A phenylalanine at the end of a helix, in a patch rich in arginines, marked the site on the target, a GNAT-family acetyltransferase from Eubacteriales. The binder was an antibody Fv. All structures were computed, and each shift in binding reflects how a structure predictor rated the variant's interface, not a measurement.

Target: MRVDIKALSDSELQEQGFNNTSGGMHGFGLYTDDVLSAVCITTEIPDSLNKEVRLEKLFVCEEERHYGVARKLLNHTLRTMRACGYKYAVATPDSEDAVRFLVRFGFEKAEGKSALYKIEL

Starting design: VH: EVQLVESGGGLVQPGGSLRLSCAASGFILGYHDMNWVRQAPGKGLEWVGQIENEDDGSTTHYAESVKGRFTISRDDSKNSLYLQMNSLKTEDTAVYYCARQTIVPLTFKYWGQGTTVTVSS VL: DIVMTQTPLSLSVTPGQPASISCKSSQSLVDDEGFSLLNWVLQKPGQSPQRLIYEASNRASGVPDRFSGSGSGTDFTLKISRVEAEDVGVYYCMQVLSLTTFGQGTKLEIK

The two are predicted to dock like this:
Amino acid sequence: MRVDIKALSDSELQEQGFNNTSGGMHGFGLYTDDVLSAVCITTEIPDSLNKEVRLEKLFVCEEERHYGVARKLLNHTLRTMRACGYKYAVATPDSEDAVRFLVRFGFEKAEGKSALYKIEL
Amino acid sequence: EVQLVESGGGLVQPGGSLRLSCAASGFILGYHDMNWVRQAPGKGLEWVGQIENEDDGSTTHYAESVKGRFTISRDDSKNSLYLQMNSLKTEDTAVYYCARQTIVPLTFKYWGQGTTVTVSS
Amino acid sequence: DIVMTQTPLSLSVTPGQPASISCKSSQSLVDDEGFSLLNWVLQKPGQSPQRLIYEASNRASGVPDRFSGSGSGTDFTLKISRVEAEDVGVYYCMQVLSLTTFGQGTKLEIK
Repeated sequence: MRVDIKALSDSELQEQGFNNTSGGMHGFGLYTDDVLSAVCITTEIPDSLNKEVRLEKLFVCEEERHYGVARKLLNHTLRTMRACGYKYAVATPDSEDAVRFLVRFGFEKAEGKSALYKIEL
Repeated sequence: EVQLVESGGGLVQPGGSLRLSCAASGFILGYHDMNWVRQAPGKGLEWVGQIENEDDGSTTHYAESVKGRFTISRDDSKNSLYLQMNSLKTEDTAVYYCARQTIVPLTFKYWGQGTTVTVSS
Repeated sequence: DIVMTQTPLSLSVTPGQPASISCKSSQSLVDDEGFSLLNWVLQKPGQSPQRLIYEASNRASGVPDRFSGSGSGTDFTLKISRVEAEDVGVYYCMQVLSLTTFGQGTKLEIK
């Protein structure tokens, strides 16, 4: 089984429902034996004091849905964002399963009362 | 916030046994890879061993110098990490630290204050 | 096992002068994505270790700009552009590609 991770073009981002008009959006696809198995998309947070990205999407197709694929793709995405100079990534998970995944990955609940989770890059 | 506190150090004779504890607060210990590191008086840091997170099967790894004598374990109900040390030698005399490994970046971000073990006749 | 070798083992530096520490690994520290998995750690007198540099060249949060890391593969360097009194302590390189191994440490003192 071959695993390959590639950056998504602007047209591929648009197919995922994301319009990269500002240029602050980055996406990566994970391919298993040349079939797209997972997608991760981040957006630069404008006017941030700390140069942050928001995790907009982390999707794994049902056949490949397990921690290892999501972890591998998210790790690649965040390392790339660090290389671009970002200091933090933030997420607002909408389920307990998403919270569990992000916390196991290394996200921590941000101070305050929001559902915001954050990881230092 | 995130805190690691080692305890259980003391004076023990060669051939004896001792169990060290590392109590974690501010995070769920079993979600992370955890390490033991020691430092003999006047010497450098030496990695002792690791227990992997739950998702990776809680597999343990040891430095050759302690393999077969030391055992790392975790108690989820107490959110605590343990180092069981058997057949102690004078060269095991050291300050013992527990440390939490992060994934992105891969580093030891959080360290305890250490607990001192003295093996002397 | 990956062996980490630091040179020098001791430095005595006049305040305001640069310092440079070399670290060599017995094997390449490059992972399958091209990152060198080398950390630098500082232990100040009487304190627990603290991280300085990760992935060979990235400063950890709160680390002053005078610290820089460079190198890849097997040869790495930590530089302090202008040493200050607060920089005294022991500096360790630390590989995290295959479990963990520390270098011997380099003790930095103010002359």

Numbering runs sequentially along each chain, not by an antibody scheme. Binder residues are labelled VH or VL, and unlabelled residues belong to the target.

The first variant was VH T102→V, in CDR-H3. The threonine had no contacts to assign, because the starting design could not be placed reliably on the target. This change was flagged as probably tighter than the start and was carried forward. The valine rested against target G106. Glycine leaves its backbone exposed to close packing, and replacing a hydroxyl with a methyl may have suited that surface.

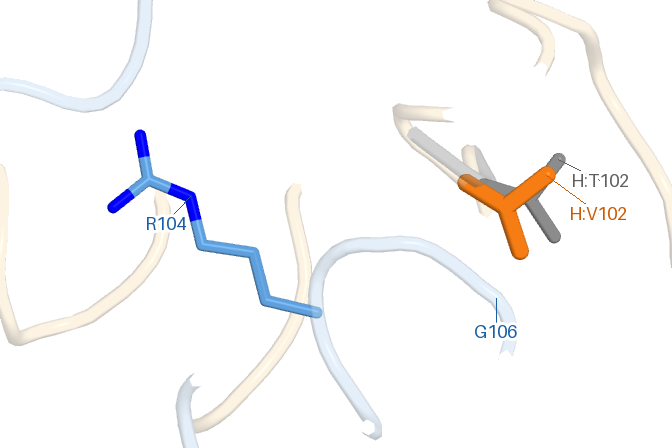
VH T102→V near target R104 and G106, with the old side chain gray, the new one orange and target residues blue. Only one of the repeated predictions is pictured each time, with dashes for its possible hydrogen bonds; some don't hold up in repeat predictions, and the text doesn't count them.

VH D55→S changed a CDR-H2 aspartate that formed a salt bridge with target R100. Predicted binding after the change was weaker than for the best design so far, and the aspartate stayed. No dependable binding geometry emerged. Serine can hydrogen-bond but cannot balance an arginine's charge, so the missing ion pair was the likely cause.

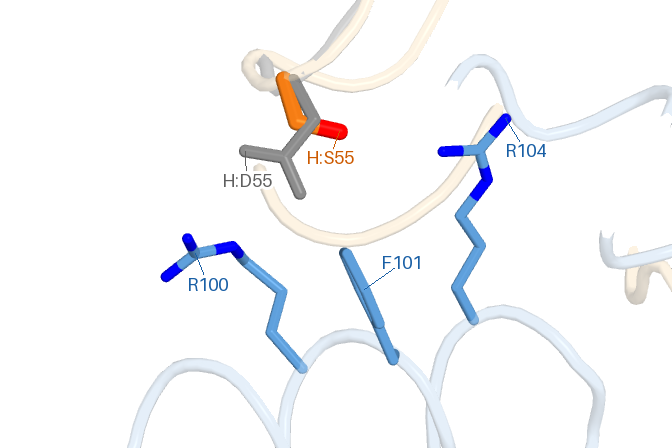
VH D55→S beside target R100, F101 and R104.

VH V102→I/V104→S altered CDR-H3 in two places. VH V102 touched G106, while VH V104 lay against N75, L78 and F105 and shared a backbone hydrogen bond with F105. For this variant, binding was expected to be stronger than for the best design so far, and both changes were kept. The isoleucine still touched G106. The serine held on to F105, gave up L78 and hydrogen-bonded to N75. Nearby, VH I103 gained a backbone bond to F105, while VH D56 lost its salt bridge to R104. Better backbone pairing may have helped, but neither change could be credited alone.

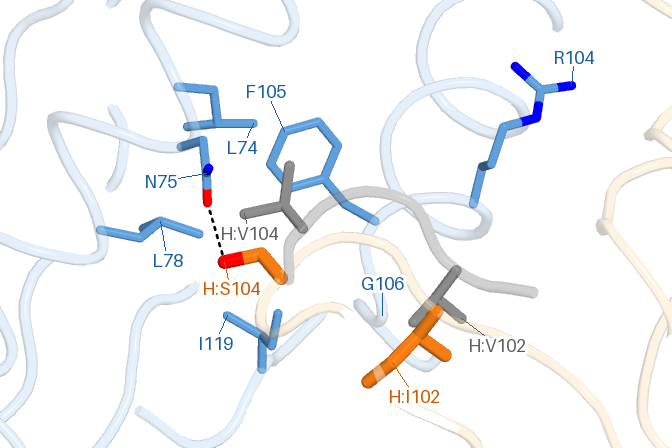
VH V102→I/V104→S with target N75, L78, R104, F105 and G106.

VH S104→N put an amide in place of the serine that bonded to N75 and touched F105. Relative to the best design so far, modelled affinity was lowered, and serine was retained. Asparagine made the same local contacts, but VH Y31 in CDR-H1 lost its packing against V103. The larger polar group may have nudged the binder, though the contacts at the changed position did not explain the result.

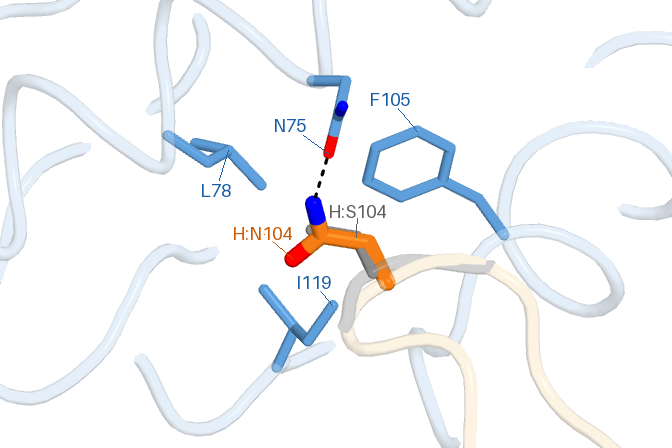
VH S104→N among target N75, L78, F105 and I119.

VL E55→W replaced a CDR-L2 glutamate that was salt-bridged to target R79. It was flagged as probably far looser than the best design so far and was dropped. The variant could not be docked with confidence. Tryptophan removed the negative charge facing the arginine and added considerable bulk, either of which could have hurt.

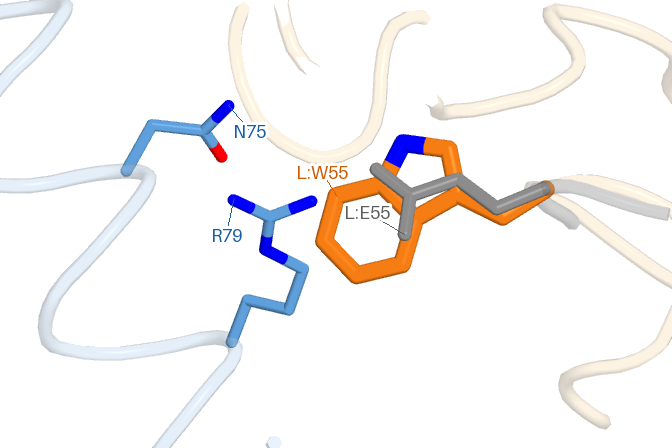
VL E55→W near target N75 and R79.

VH Y110→R/VL L37→N involved both chains. The CDR-H3 tyrosine lay against E108 and hydrogen-bonded to it, while the CDR-L1 leucine only grazed R79. Binding after these changes was predicted to be much weaker, and neither was kept. There was no trustworthy complex to inspect. An arginine near a glutamate looks attractive, but the tyrosine's ring and hydroxyl may have fitted better, or the leucine may have supported neighbouring loops. The two effects could not be separated.

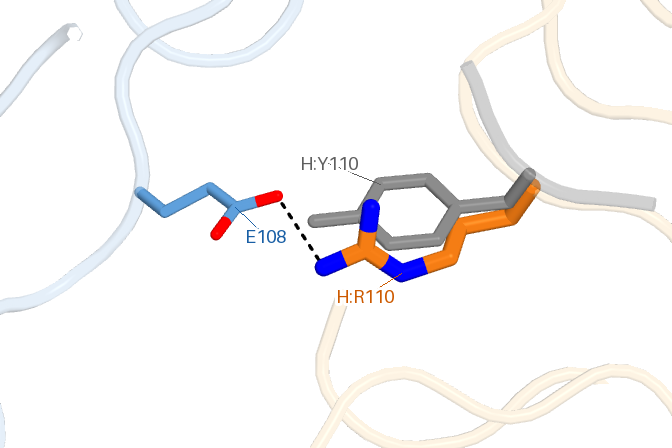
VH Y110→R opposite target E108.

VL E55→L returned to the glutamate paired with R79, this time with an aliphatic side chain. For this variant, expected binding was far weaker than for the best design so far, so the glutamate remained. Again the binder had no reliable placement. Leucine is close to glutamate in size, which made lost charge a better explanation than bulk for both results at this position.

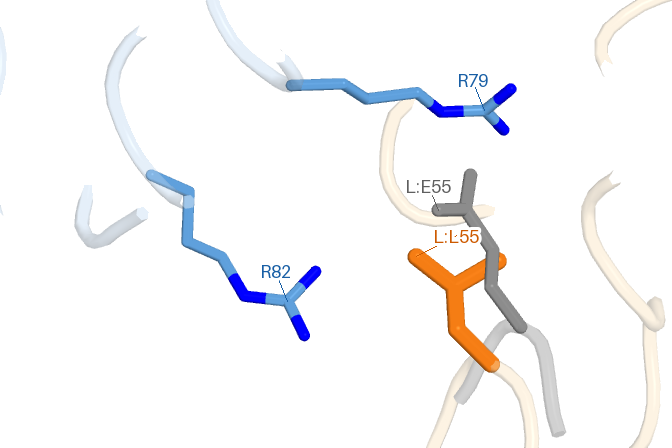
VL E55→L beside target R79 and R82.

VH S104→F exchanged the small serine, with its hydrogen bond to N75 and its contact with F105, for an aromatic ring. Computed affinity rose greatly relative to the best design so far, and the change was adopted. The phenylalanine kept the backbone bond to F105 and packed against L78, R79, F105, I119 and L121. The bond to N75 disappeared, as did one between VL Y54 and R82. The ring apparently filled a hydrophobic pocket that serine had left largely empty, and burying that surface probably outweighed the lost polar contacts.

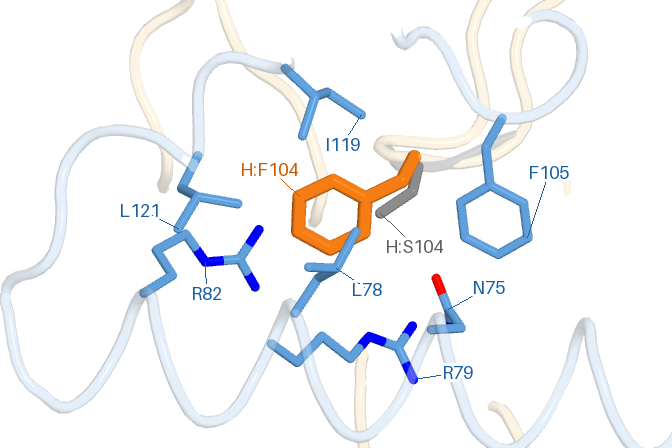
VH S104→F among target L78, R79, F105, I119 and L121.

VL F35→Y added a hydroxyl to a CDR-L1 ring that leaned on R79. It was flagged as probably indistinguishable from the best design so far, and phenylalanine stayed. Tyrosine leaned on R79 too and found no new partner, suggesting that the ring supplied the useful contact.

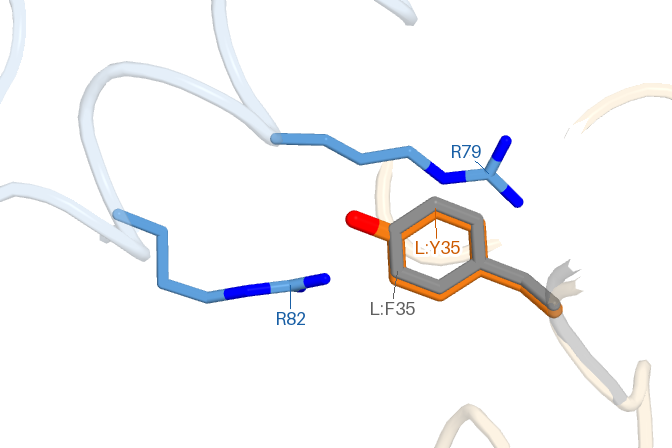
VL F35→Y next to target R79 and R82.

VH F104→L substituted a branched aliphatic side chain for the ring touching L78, R79, F105, I119 and L121. Modelled binding after the change was weaker, and it was set aside. Leucine preserved the backbone bond and the packing against L78 and F105, but no longer reached R79, I119 or L121. The pocket seemed to reward size and shape as well as hydrophobicity.

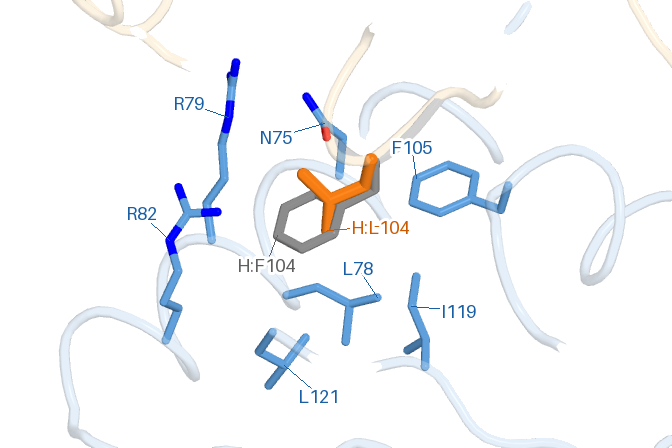
VH F104→L with target L78, R79, F105, I119 and L121.

VH D55→E/F104→D lengthened the aspartate that by then formed salt bridges with R100 and R104, and put an acid in place of the ring in the F105 pocket. Binding for this variant was expected to be much weaker than for the best design so far, and both changes were discarded. No credible bound arrangement was found. Burying a carboxylate among nonpolar side chains is costly and seemed the likelier cause, but the longer glutamate could also have disturbed the arginine pairing.

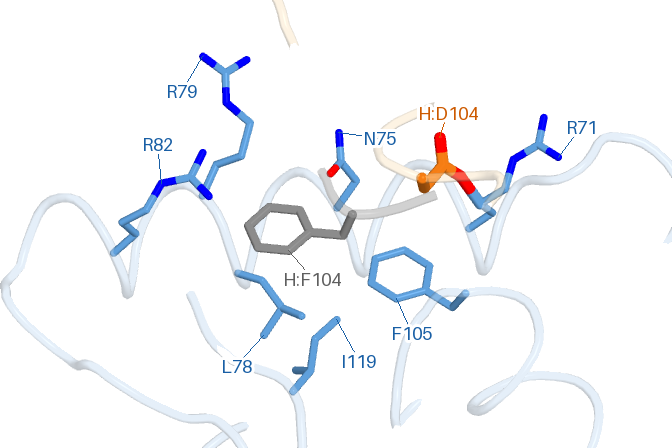
VH F104→D near target N75, L78, R79, F105 and I119.

VH F104→V/VL F35→Y combined a valine in place of the pocket ring with the earlier change to the ring resting on R79. Relative to the best design so far, predicted affinity fell sharply, and the pair was not kept. Valine retained the backbone bond but touched only N75 and F105, while the tyrosine stayed on R79. VH I103 picked up Y67, and VL Y54 and VL N58 gained hydrogen bonds to R82. Meanwhile VH Y31 lost its bond to R104, VH N53 its packing on R104, and VH D55 its packing on R100. Since the tyrosine alone had been neutral, the underfilled pocket was probably responsible.

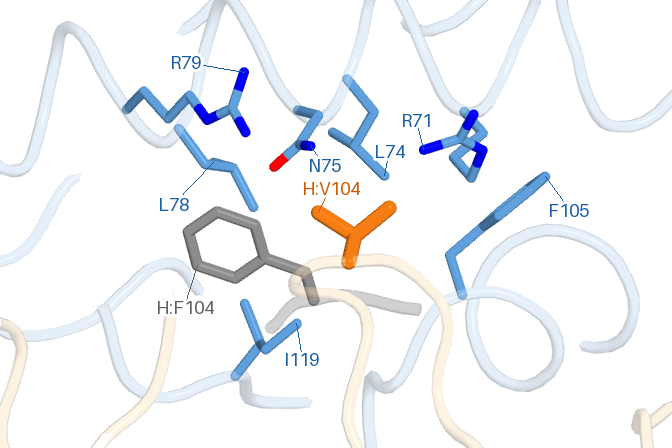
VH F104→V among target N75, L78, R79, F105 and I119.

VL S61→T added a methyl to a CDR-L2 serine that hydrogen-bonded to E120. It was flagged as probably on par with the best design so far, and serine was left in place. Threonine kept the bond and also packed against E120, an extra contact that apparently added little.

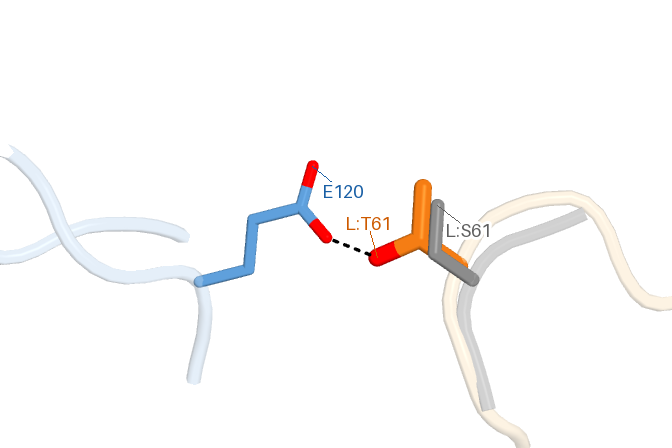
VL S61→T beside target E120.

VH I102→M placed a longer, unbranched side chain where isoleucine touched G106. Computed binding after the change was weaker, so isoleucine stayed. Methionine still touched G106, but the surrounding contacts shifted. VH N53 gained a hydrogen bond to R104, and VH D56 gained salt bridges to R71 and R104. However, VH Y31 and VH I103 lost their backbone hydrogen bonds with R104, and VH D55 stopped packing on R100. A nonpolar, beta-branched residue may have held CDR-H3 in a better shape for backbone pairing, which the new salt bridges did not seem to replace.

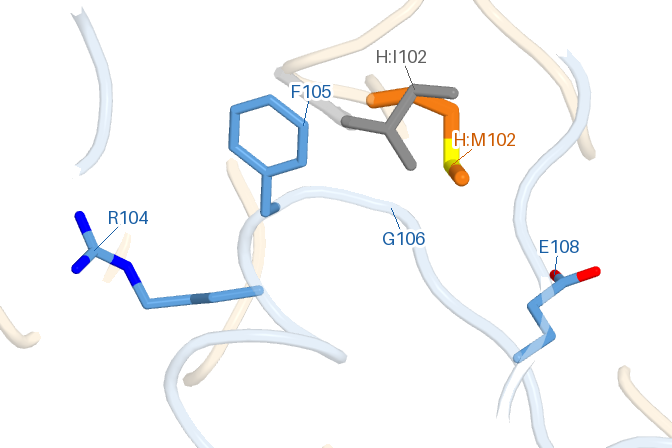
VH I102→M with target R104, F105, G106 and E108.

The best design overall carried VH T102→I/V104→F relative to the start, with VL unchanged. It had a confidently modelled interface and was predicted to bind far better than the starting design.

Final design: VH: EVQLVESGGGLVQPGGSLRLSCAASGFILGYHDMNWVRQAPGKGLEWVGQIENEDDGSTTHYAESVKGRFTISRDDSKNSLYLQMNSLKTEDTAVYYCARQIIFPLTFKYWGQGTTVTVSS VL: DIVMTQTPLSLSVTPGQPASISCKSSQSLVDDEGFSLLNWVLQKPGQSPQRLIYEASNRASGVPDRFSGSGSGTDFTLKISRVEAEDVGVYYCMQVLSLTTFGQGTKLEIK

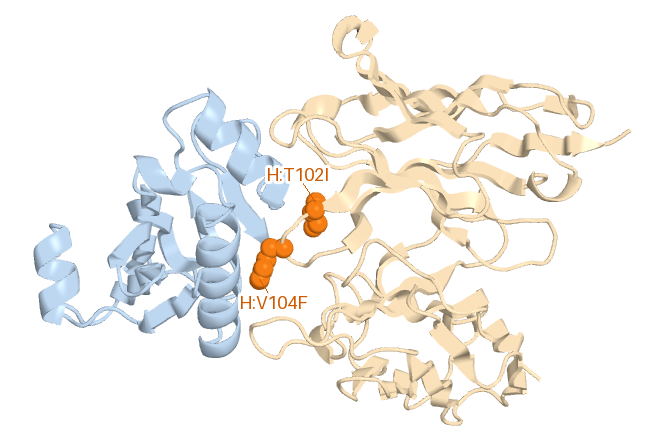
The final complex, with the target pale blue, the binder pale orange and the changed side chains, VH I102 and VH F104, as orange spheres.

Taken together, the predictions favored a hydrophobic CDR-H3 anchor flanked by acidic residues. VH 104 did best as a phenylalanine filling the pocket formed by L78, R79, F105, I119 and L121. VH 102 suited valine or isoleucine over G106, next to the backbone bonds that VH I103 and VH F104 made with target R104 and F105. On either side, the predictions favored keeping VH D55 against R100 and R104, and VL E55 against R79 and R82. VL D31, VL D32, VL E33 and VH K109 made further salt bridges but were never varied, and VH Y110, bonded to E108, was changed only in a pair that fared poorly. VL 35 accepted either phenylalanine or tyrosine, and VL 61 either serine or threonine. The predictions argued against neutralizing VH D55 or VL E55, putting a flexible methionine at VH 102, or replacing the ring at VH 104 with a smaller aliphatic, polar or, probably, acidic side chain.